The target is the DUF1871 domain-containing protein from Bdellovibrio.

Target sequence: MSDQTGYKEVLENLRRYLQHWDPVGVIPNLIKDGHAPSEYDSYAGPLYTLLASGASEEKVEEHLKQCLKYMGLHYVEKRDRAMAKSLHTYFKNSGF

Starting antibody Fv, with heavy (HC) and light (LC) chains each numbered sequentially: VH: EVKLLESGGGLVKPGGSLKLSCTASGILFRYYLMSWVRQIPEKRLEWVASINKYGEAKYPDSVAGRFTISRDNVRNILYLQMSSLRSEDTALYYCARLGFKDYWGQGTLVTVSS VL: DIVMTQAAFSNPVTLGTSASISCRSTKSLETYLGDFNLYWYLQKPGQSPQLLIYQGSRRASGVPNRFSSSGSGTDFTLRISRVEAEDVGVYYCAQNDDMRYTFGGGTKLEIK

Computed backbone of the complex, before any changes:
């Protein structure tokens, strides 16, 4: 970690990506009900660690498959492959 | 506040049937994997059923074919239909949301005895 | 099926000292990601179980940092530093593979 402020910003952006991904489907209802959209916060740290290790897009996709298994959900190729690509591209371009 | 409340336990004869219910409040029930976990007094925890938001269910061999988990996503109720009950099914049955953030009920007691 | 094995009792400990609880699985719990499909639960007397550790080493919300888990492959250890009276109970390891859970037999923590 070369910049603590940069780390926190990247971690927050990863949370935003996970909230957009929302495979459980709860984020819109949490926001509507006035709750923090924190459903996926526990997943952000492991994702950062993976990306910081230089993981390929394919390994990010496998990471999302494992997350879906923890949630008891199916892998959905179009949604989940696109999210893996987005995460990989974001982190590669972030300079961290 | 999340609350899971089990009901439907009681005394039943071997070979009998019983249906457990678990009412969920304070969570968006229809989205989550839900489970039943039982505990024989002074013994280990044993998972007995899970059902995901798609309605797909999994069971261990010890109860497969005898127990059926189901859910009513309108009323936020989780069910466990038990049939062909045996004395070894005697246990406290917990309704639970397992995972990285867990919630457990207090359990409902099922006693299978002659 | 994956079998999770624990000793029924820990070595008794004095309050304020450390305790270790072991768990062994019949199959490697390592995921493709290098973390582990391992959970630790505590069941205090008269209470429902509660999650302590998930994903091999991560503490659940509200769990103090004196609880930690380590290990690799099939052998795992929960360590409790500075044991307190409130830590009394039965500790279960567990695994989750594709909606199927398996719990260990539980290890009772005893205080001298």
């Amino acid at each position: 970690m070369s910049d603590q402020t940069g780390y926190k910003e990247v971690l927050e952006n990863l949370r935003r990506y996970l909230q957009h991904w929302d495979p459980v489907g709860v984020i819109p209802n949490l926001i509507k009900d006035g709750h923090a959209p924190s459903e996926y916060d526990s997943y952000a740290g492991p994702l950062y660690t993976l990306l910081a290790s230089g993981a390929s897009e394919e390994k990010v996709e496998e990471h999302l498959k494992q997350c879906l298994k923890y949630m008891g959900l199916h892998y959905v190729e179009k949604r989940d492959r696109a999210m893996a690509k987005s995460l990989h591209t974001y982190f590669k371009n972030s300079g961290f | 506040e999340v609350k899971l409340l089990e009901s439907g336990g009681g005394l039943v004869k071997p070979g009998g049937s019983l249906k457990l219910s678990c009412t969920a409040s304070g969570i968006l029930f229809r989205y989550y994997l839900m489970s039943w976990v039982r505990q024989i007094p002074e013994k280990r925890l044993e998972w007995v059923a899970s059902i995901n938001k798609y309605g797909e269910a999994k069971y261990p061999d010890s109860v497969a074919g005898r127990f059926t988990i189901s859910r009513d996503n309108v009323r936020n109720i989780l069910y466990l239909q038990m049939s062909s009950l045996r004395s070894e099914d005697t246990a406290l049955y917990y309704c639970a949301r397992l995972g990285f953030k867990d919630y457990w009920g207090q359990g409902t007691l099922v006693t299978v005895s002659s | 099926d994956i079998v999770m094995t624990q000793a029924a009792f820990s070595n008794p400990v004095t309050l304020g000292t450390s305790a270790s609880i072991s768990c062994r699985s019949t199959k490697s719990l390592e995921t493709y990601l290098g973390d582990f499909n391992l959970y630790w639960y505590l069941q205090k007397p008269g209470q429902s179980p509660q999650l302590l550790i998930y994903q091999g080493s991560r503490r659940a919300s509200g769990v103090p940092n004196r609880f930690s888990s380590s290990g690799s492959g099939t052998d795992f250890t929960l360590r409790i530093s500075r044991v307190e009276a409130e830590d009394v109970g039965v500790y279960y390891c567990a695994q989750n593979d594709d909606m199927r859970y398996t719990f260990g037999g539980g290890t009772k923590l005893e205080i001298k």

All structures and effects described here come from a structural model and are predictions, unverified by measurement.

## Variant 1

LC Asn37Leu replaces a CDR-L1 residue that grazes target Tyr70. The variant is far inferior to the starting design by the score. The model cannot place it reliably, so any need for a polar side chain here is an inference.

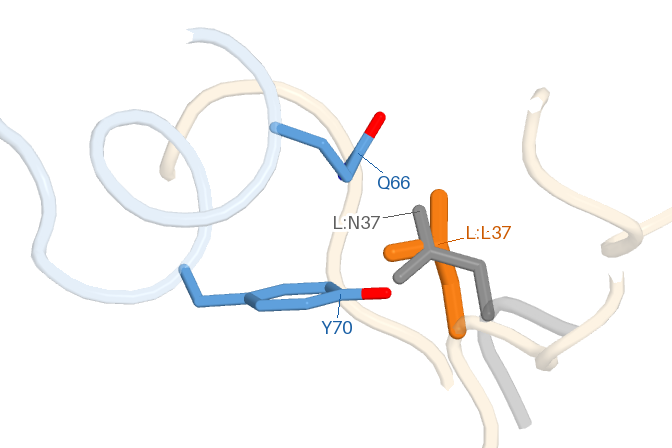
LC Asn37Leu near target Gln66 and Tyr70, with the old side chain gray, the new one orange and target residues blue. Only one of the repeated predictions is pictured each time, with dashes for its possible hydrogen bonds; the text follows the consensus of the predictions, so the two can differ.

## Variant 2

HC Leu98Pro alters a CDR-H3 residue with no stable target contact, and LC Thr31Asn alters one that rests on target Gln66. The score is essentially unchanged, and the starting design remains the running best. Neither new residue holds a contact. Packing gained on target Leu50 may offset the lost salt bridge between HC Arg97 and target Glu39.

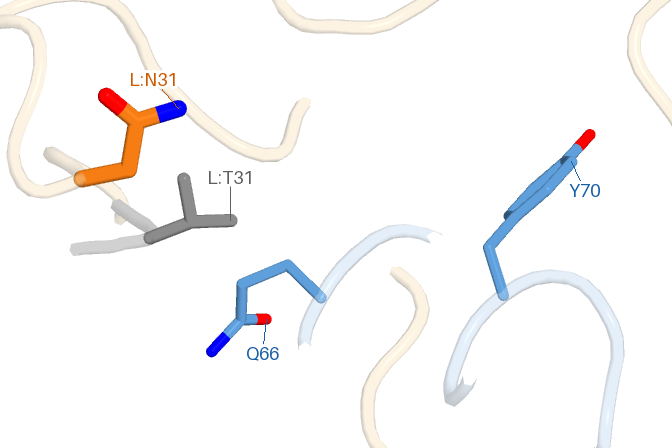
LC Thr31Asn near target Gln66 and Tyr70.

## Variant 3

HC Arg30Gly removes a side chain that brushes target Asn29, while HC Gly99Gln adds one at a CDR-H3 position without steady contact. The pair is superior by the score and becomes the running best. Gln99 packs against target Met71 and hydrogen-bonds to its backbone, and HC Phe100 shifts from target Tyr70 toward Val24, Glu39 and Tyr40. A better-seated CDR-H3 is a plausible cause, though neither substitution is tested alone.

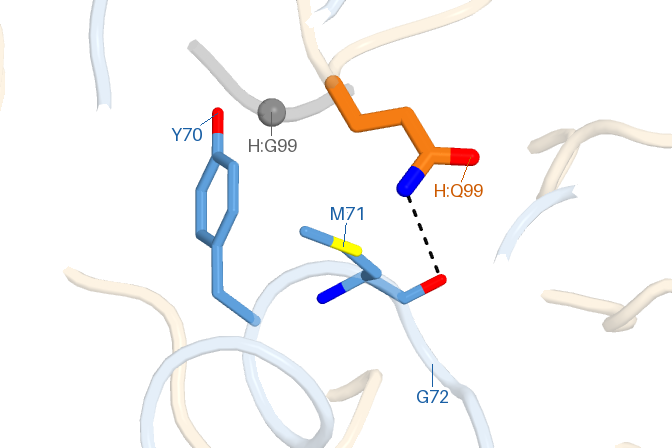
HC Gly99Gln beside target Tyr70, Met71 and Gly72.

## Variant 4

HC Tyr31Arg replaces a CDR-H1 ring that covers target Val24, Gly25 and Val26 and hydrogen-bonds to Asn29. It is expected neither to help nor to hurt, and is not kept. Arginine still lies against target Val26 and bonds to the Gly25 backbone, which may compensate for the ring.

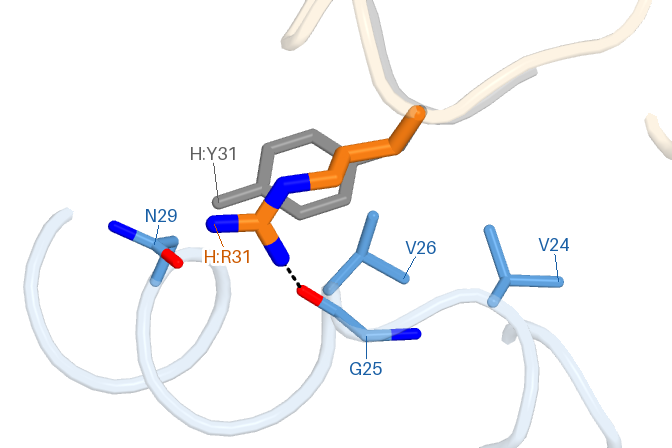
HC Tyr31Arg with target Val24, Gly25, Val26 and Asn29.

## Variant 5

This variant combines HC Lys53Val and HC Phe100Asn. Lys53 hydrogen-bonds to the backbone of target Pro23 and Val24 and leans on Leu73, while Phe100 contacts target Val24, Glu39, Tyr40, Tyr43 and Met71. By the score, the variant is inferior to the running best. Val53 only skims target Leu73, and Asn100 skims Ser42 and Tyr43. Valine cannot donate side-chain hydrogen bonds and asparagine offers little nonpolar surface, so both may contribute.

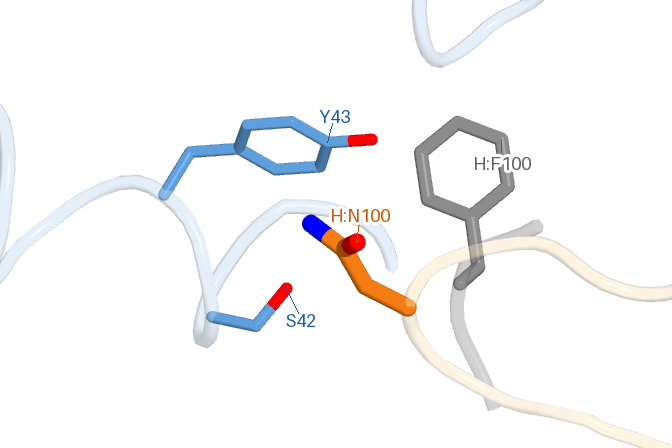
HC Phe100Asn near target Ser42 and Tyr43, with the old binder overlaid on the new pose.

## Variant 6

HC Lys53Leu replaces the same CDR-H2 lysine, and LC Asn96Leu replaces a CDR-L3 residue bonded to the target Tyr70 backbone. Together they are expected to hurt greatly. No dependable pose emerges. Both substitutions remove polar groups that hold the target backbone, a likely cost that cannot be divided between them.

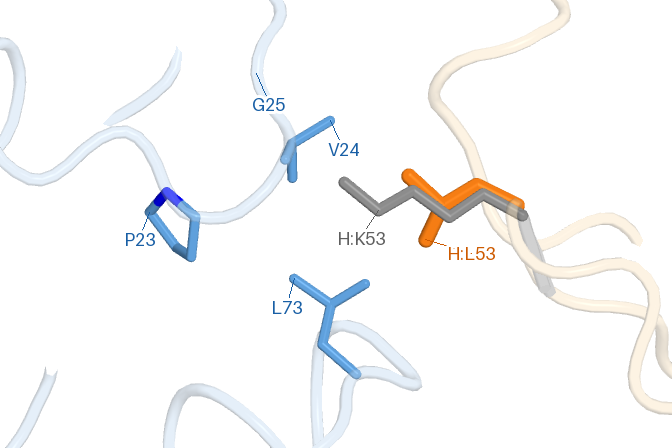
HC Lys53Leu near target Pro23, Val24, Gly25 and Leu73.

## Variant 7

HC Tyr54His changes a CDR-H2 ring lying against target Leu73 and His74. The variant is far inferior by the score. Its placement is uncertain, but the smaller, more polar histidine may cover this loop less well.

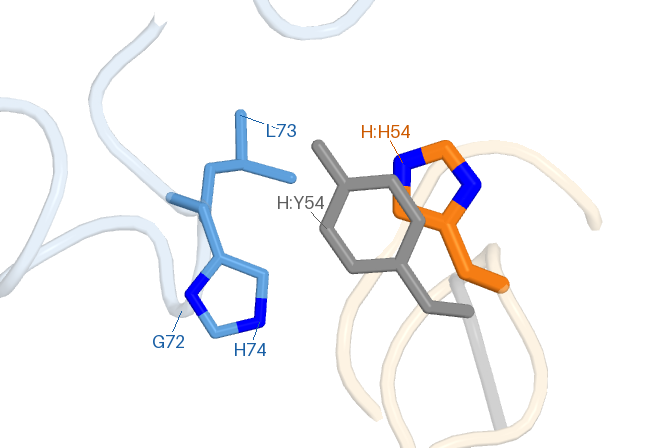
HC Tyr54His beside target Gly72, Leu73 and His74.

## Variant 8

HC Leu28Asp alters a residue nestled against target Val26, Asn29 and Leu30, and LC Arg58Ile alters one resting on target Pro46. The combination is expected to hurt. The model finds no reliable pose. A charge on the largely nonpolar Val26 and Leu30 patch is probably unfavorable, although the LC substitution may also matter.

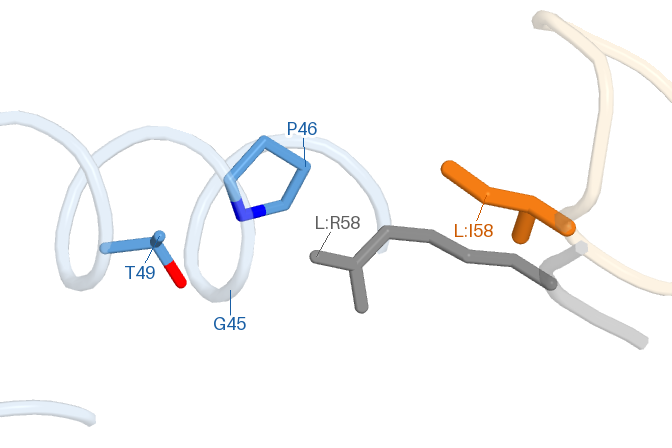
LC Arg58Ile near target Gly45, Pro46 and Thr49.

## Variant 9

HC Leu33Tyr and LC Gln55Leu change residues with marginal contacts, the first to target Met71 and Gly72, the second to target Ser42 and Pro46. The variant is level with the running best by the score, and is set aside. HC Tyr33 packs against target Met71 and LC Leu55 against target Tyr70. These gains may be cancelled as HC Tyr32 leaves target Val24 and LC Asn96 loses its backbone bond.

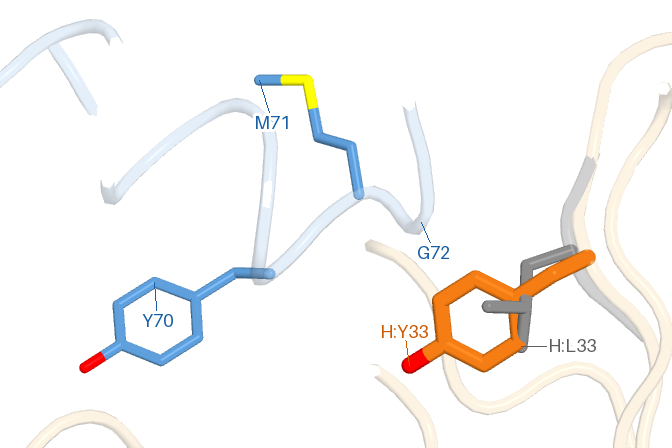
HC Leu33Tyr beside target Tyr70, Met71 and Gly72.

## Variant 10

LC Thr31Asn is now tried alone, at a position that has no steady contact in the running best. It is expected to help and is carried forward. Asn31 only grazes target Tyr70, which does little to explain the gain. Its neutral result in variant 2 came with a second substitution and a different background.

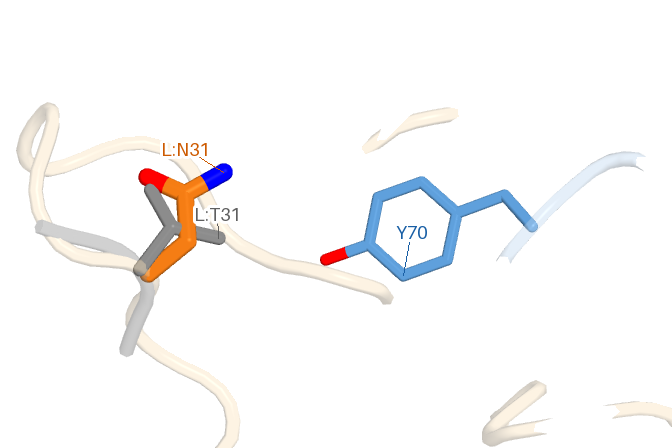
LC Thr31Asn near target Tyr70.

## Variant 11

LC Leu33Ala shortens a CDR-L1 side chain that touches target Leu50 and His63. The result is superior by the score and becomes the running best. Ala33 sits against target Pro46 instead, while HC Lys53 loses its bond to target Pro23. The smaller residue may let CDR-L1 settle more comfortably against the helices.

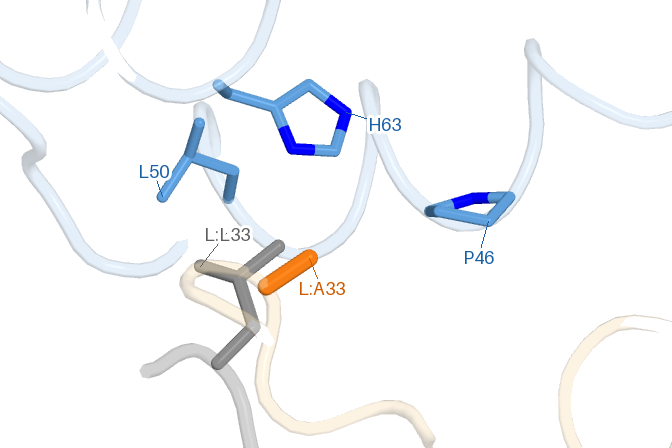
LC Leu33Ala with target Pro46, Leu50 and His63.

## Variant 12

HC Tyr31Arg and HC Phe100Asn replace two rings that both touch target Val24, the first also reaching Gly25, Val26 and Asn29, the second Glu39, Tyr40, Tyr43 and Met71. The pair is expected to hurt substantially. Arg31 makes the same contacts as in variant 4, and Asn100 hydrogen-bonds to target Ser42 and Tyr70. Neither covers target Val24, and HC Lys53 also loses its bond there, which may account for the drop.

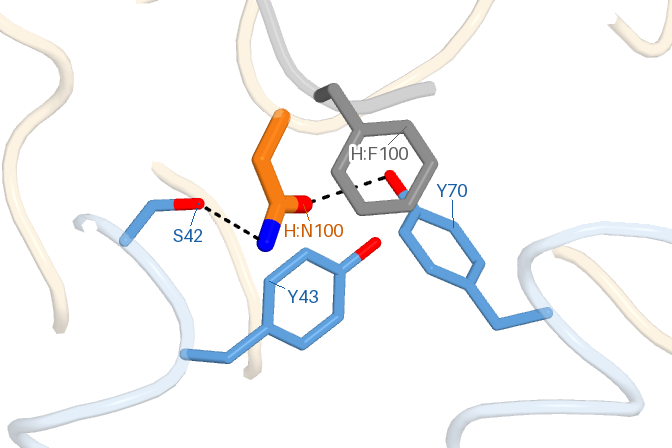
HC Phe100Asn near target Ser42, Tyr43 and Tyr70, with the old binder overlaid on the new pose.

## Variant 13

HC Phe100Asn alone removes the ring from target Val24, Glu39, Tyr40, Tyr43 and Met71. This variant is inferior by the score. Asn100 again bonds to target Ser42 and Tyr70, but HC Gln99 loses its packing on target Met71. New hydrogen bonds apparently do not replace aromatic packing. The steeper fall in variant 12 suggests that HC Tyr31 matters more once Phe100 is gone.

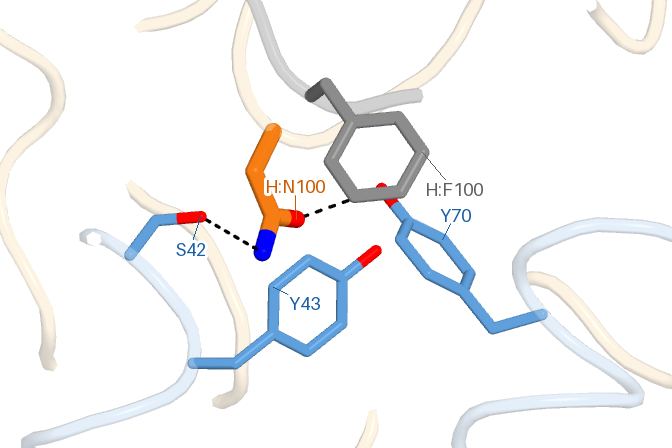
HC Phe100Asn near target Ser42, Tyr43 and Tyr70, with the old binder superimposed on the new pose.

## Variant 14

HC Phe100Glu puts an acid in place of the same ring, whose contacts include target Glu39. A large loss in binding is predicted. Glu100 makes only a main-chain hydrogen bond to target Tyr70, and a new salt bridge between LC Asp97 and target Lys69 does not compensate. Lost packing, perhaps with repulsion from Glu39, is the likely cause.

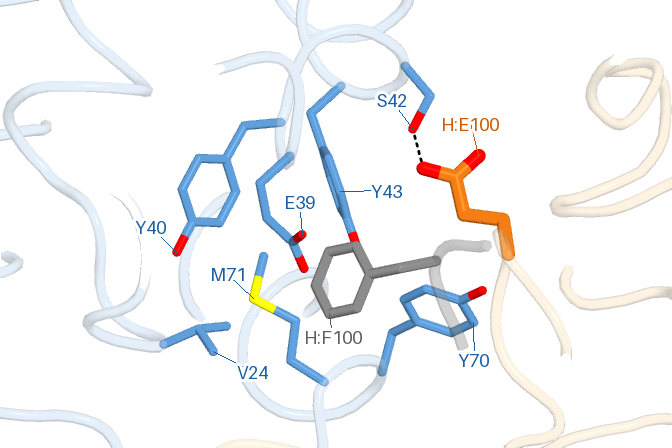
HC Phe100Glu with target Val24, Glu39, Tyr40, Ser42, Tyr43, Tyr70 and Met71.

## Variant 15

LC Tyr32Leu and LC Asp35Asn both lie in CDR-L1. Tyr32 packs against target Glu62 and Gln66, bonding to the latter through its main chain, and Asp35 brushes target Pro46. The pair is expected to help and becomes the running best. Leu32 keeps that bond and contacts target Glu62 and His63, while Asn35 packs against target Pro46. Elsewhere, LC Gln55 bonds to target Ser42 and HC Lys53 regains target Pro23. A neutral amide may suit the nonpolar proline better than an acid, but the two substitutions are not separated.

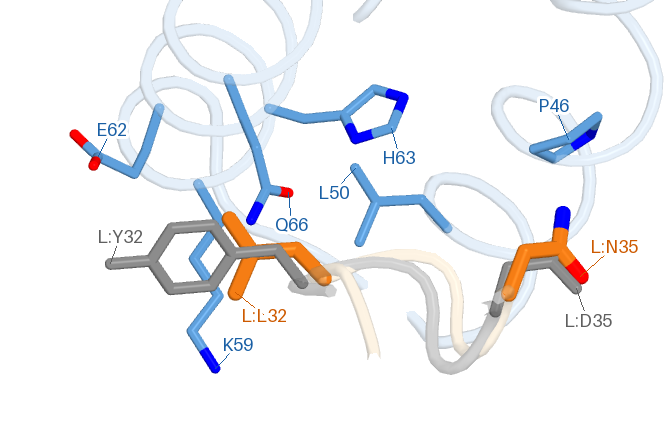
LC Tyr32Leu and Asp35Asn with target Pro46, Glu62, His63 and Gln66.

## Variant 16

HC Phe100Ser replaces the ring, now resting on target Val24, Glu39, Tyr40 and Met71, with a small hydroxyl side chain. The score marks it as far inferior to the running best. Ser100 bonds only to target Ser42, and CDR-L1 loses its packing on target Pro46 and His63. The ring therefore seems to help position both chains.

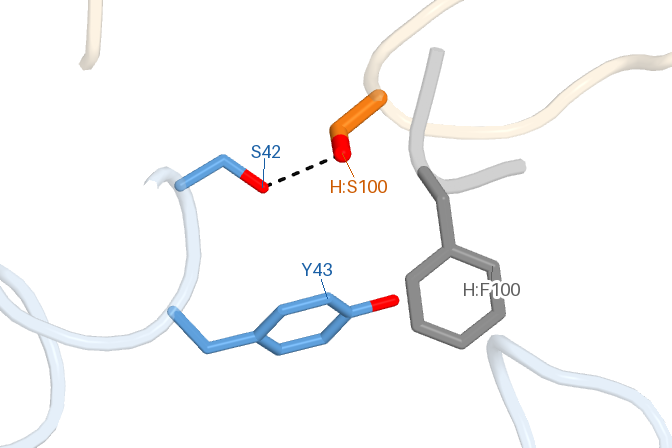
HC Phe100Ser near target Ser42 and Tyr43, with the old binder overlaid on the new pose.

## Variant 17

HC Gln99Phe replaces a residue that bonds to the target Tyr70 backbone and packs against Met71. LC Leu32Gly strips the side chain from a residue contacting target Glu62, His63 and Gln66. Together they are expected to hurt severely. Phe99 still touches target Met71 and bonds to Tyr70 through its main chain, but Gly32 scarcely reaches target Glu62, and HC Lys53 and Tyr54 each lose a hydrogen bond. A looser CDR-L1, a crowded CDR-H3, or both could be responsible.

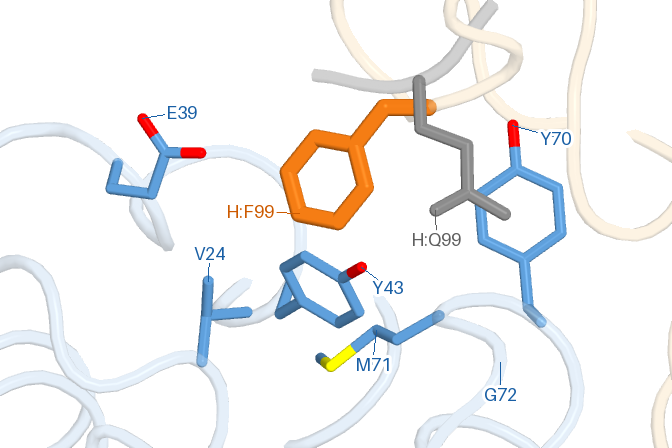
HC Gln99Phe with target Val24, Glu39, Tyr43, Tyr70, Met71 and Gly72.

## Overall best and target preferences

Variant 15 is the best design overall. It carries HC Arg30Gly and Gly99Gln with LC Thr31Asn, Tyr32Leu, Leu33Ala and Asp35Asn. It is far superior to the starting design by the score, and its interface is modelled with confidence.

Final sequence: VH: EVKLLESGGGLVKPGGSLKLSCTASGILFGYYLMSWVRQIPEKRLEWVASINKYGEAKYPDSVAGRFTISRDNVRNILYLQMSSLRSEDTALYYCARLQFKDYWGQGTLVTVSS VL: DIVMTQAAFSNPVTLGTSASISCRSTKSLENLAGNFNLYWYLQKPGQSPQLLIYQGSRRASGVPNRFSSSGSGTDFTLRISRVEAEDVGVYYCAQNDDMRYTFGGGTKLEIK

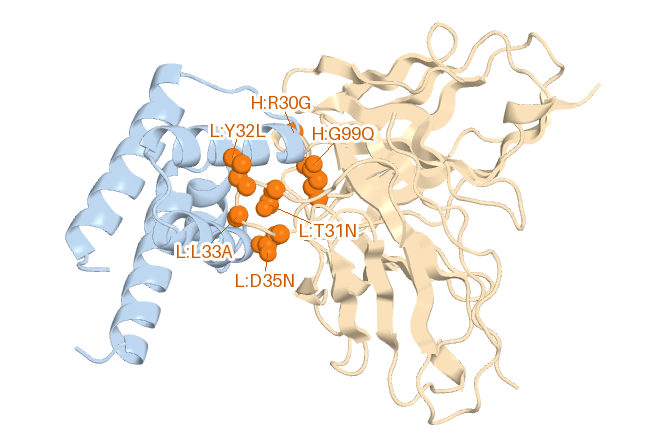
The final complex, with the target pale blue, the binder pale orange and side chains that differ from the start as orange spheres.

The predictions favor a large nonpolar ring at HC 100, against target Val24, Glu39, Tyr40 and Met71, and tyrosine at HC 54, against target Leu73 and His74. HC 31 tolerates arginine while Phe100 is present. With less certainty, since these were changed only in pairs, they favor a nonpolar residue at HC 28 and hydrogen-bonding side chains toward the target backbone: HC Lys53 at Pro23 and Val24, and HC Gln99 and LC Asn96 at Tyr70.

In CDR-L1, the model prefers asparagine at LC 31 and 37 beside target Tyr70 and a small residue at LC 33 against target Pro46, with leucine at LC 32 and asparagine at LC 35 supported as a pair. The predictions argue against polar or acidic replacements for HC Phe100, histidine at HC 54, leucine at LC 37, and trading the backbone-bonding residues for hydrophobic ones.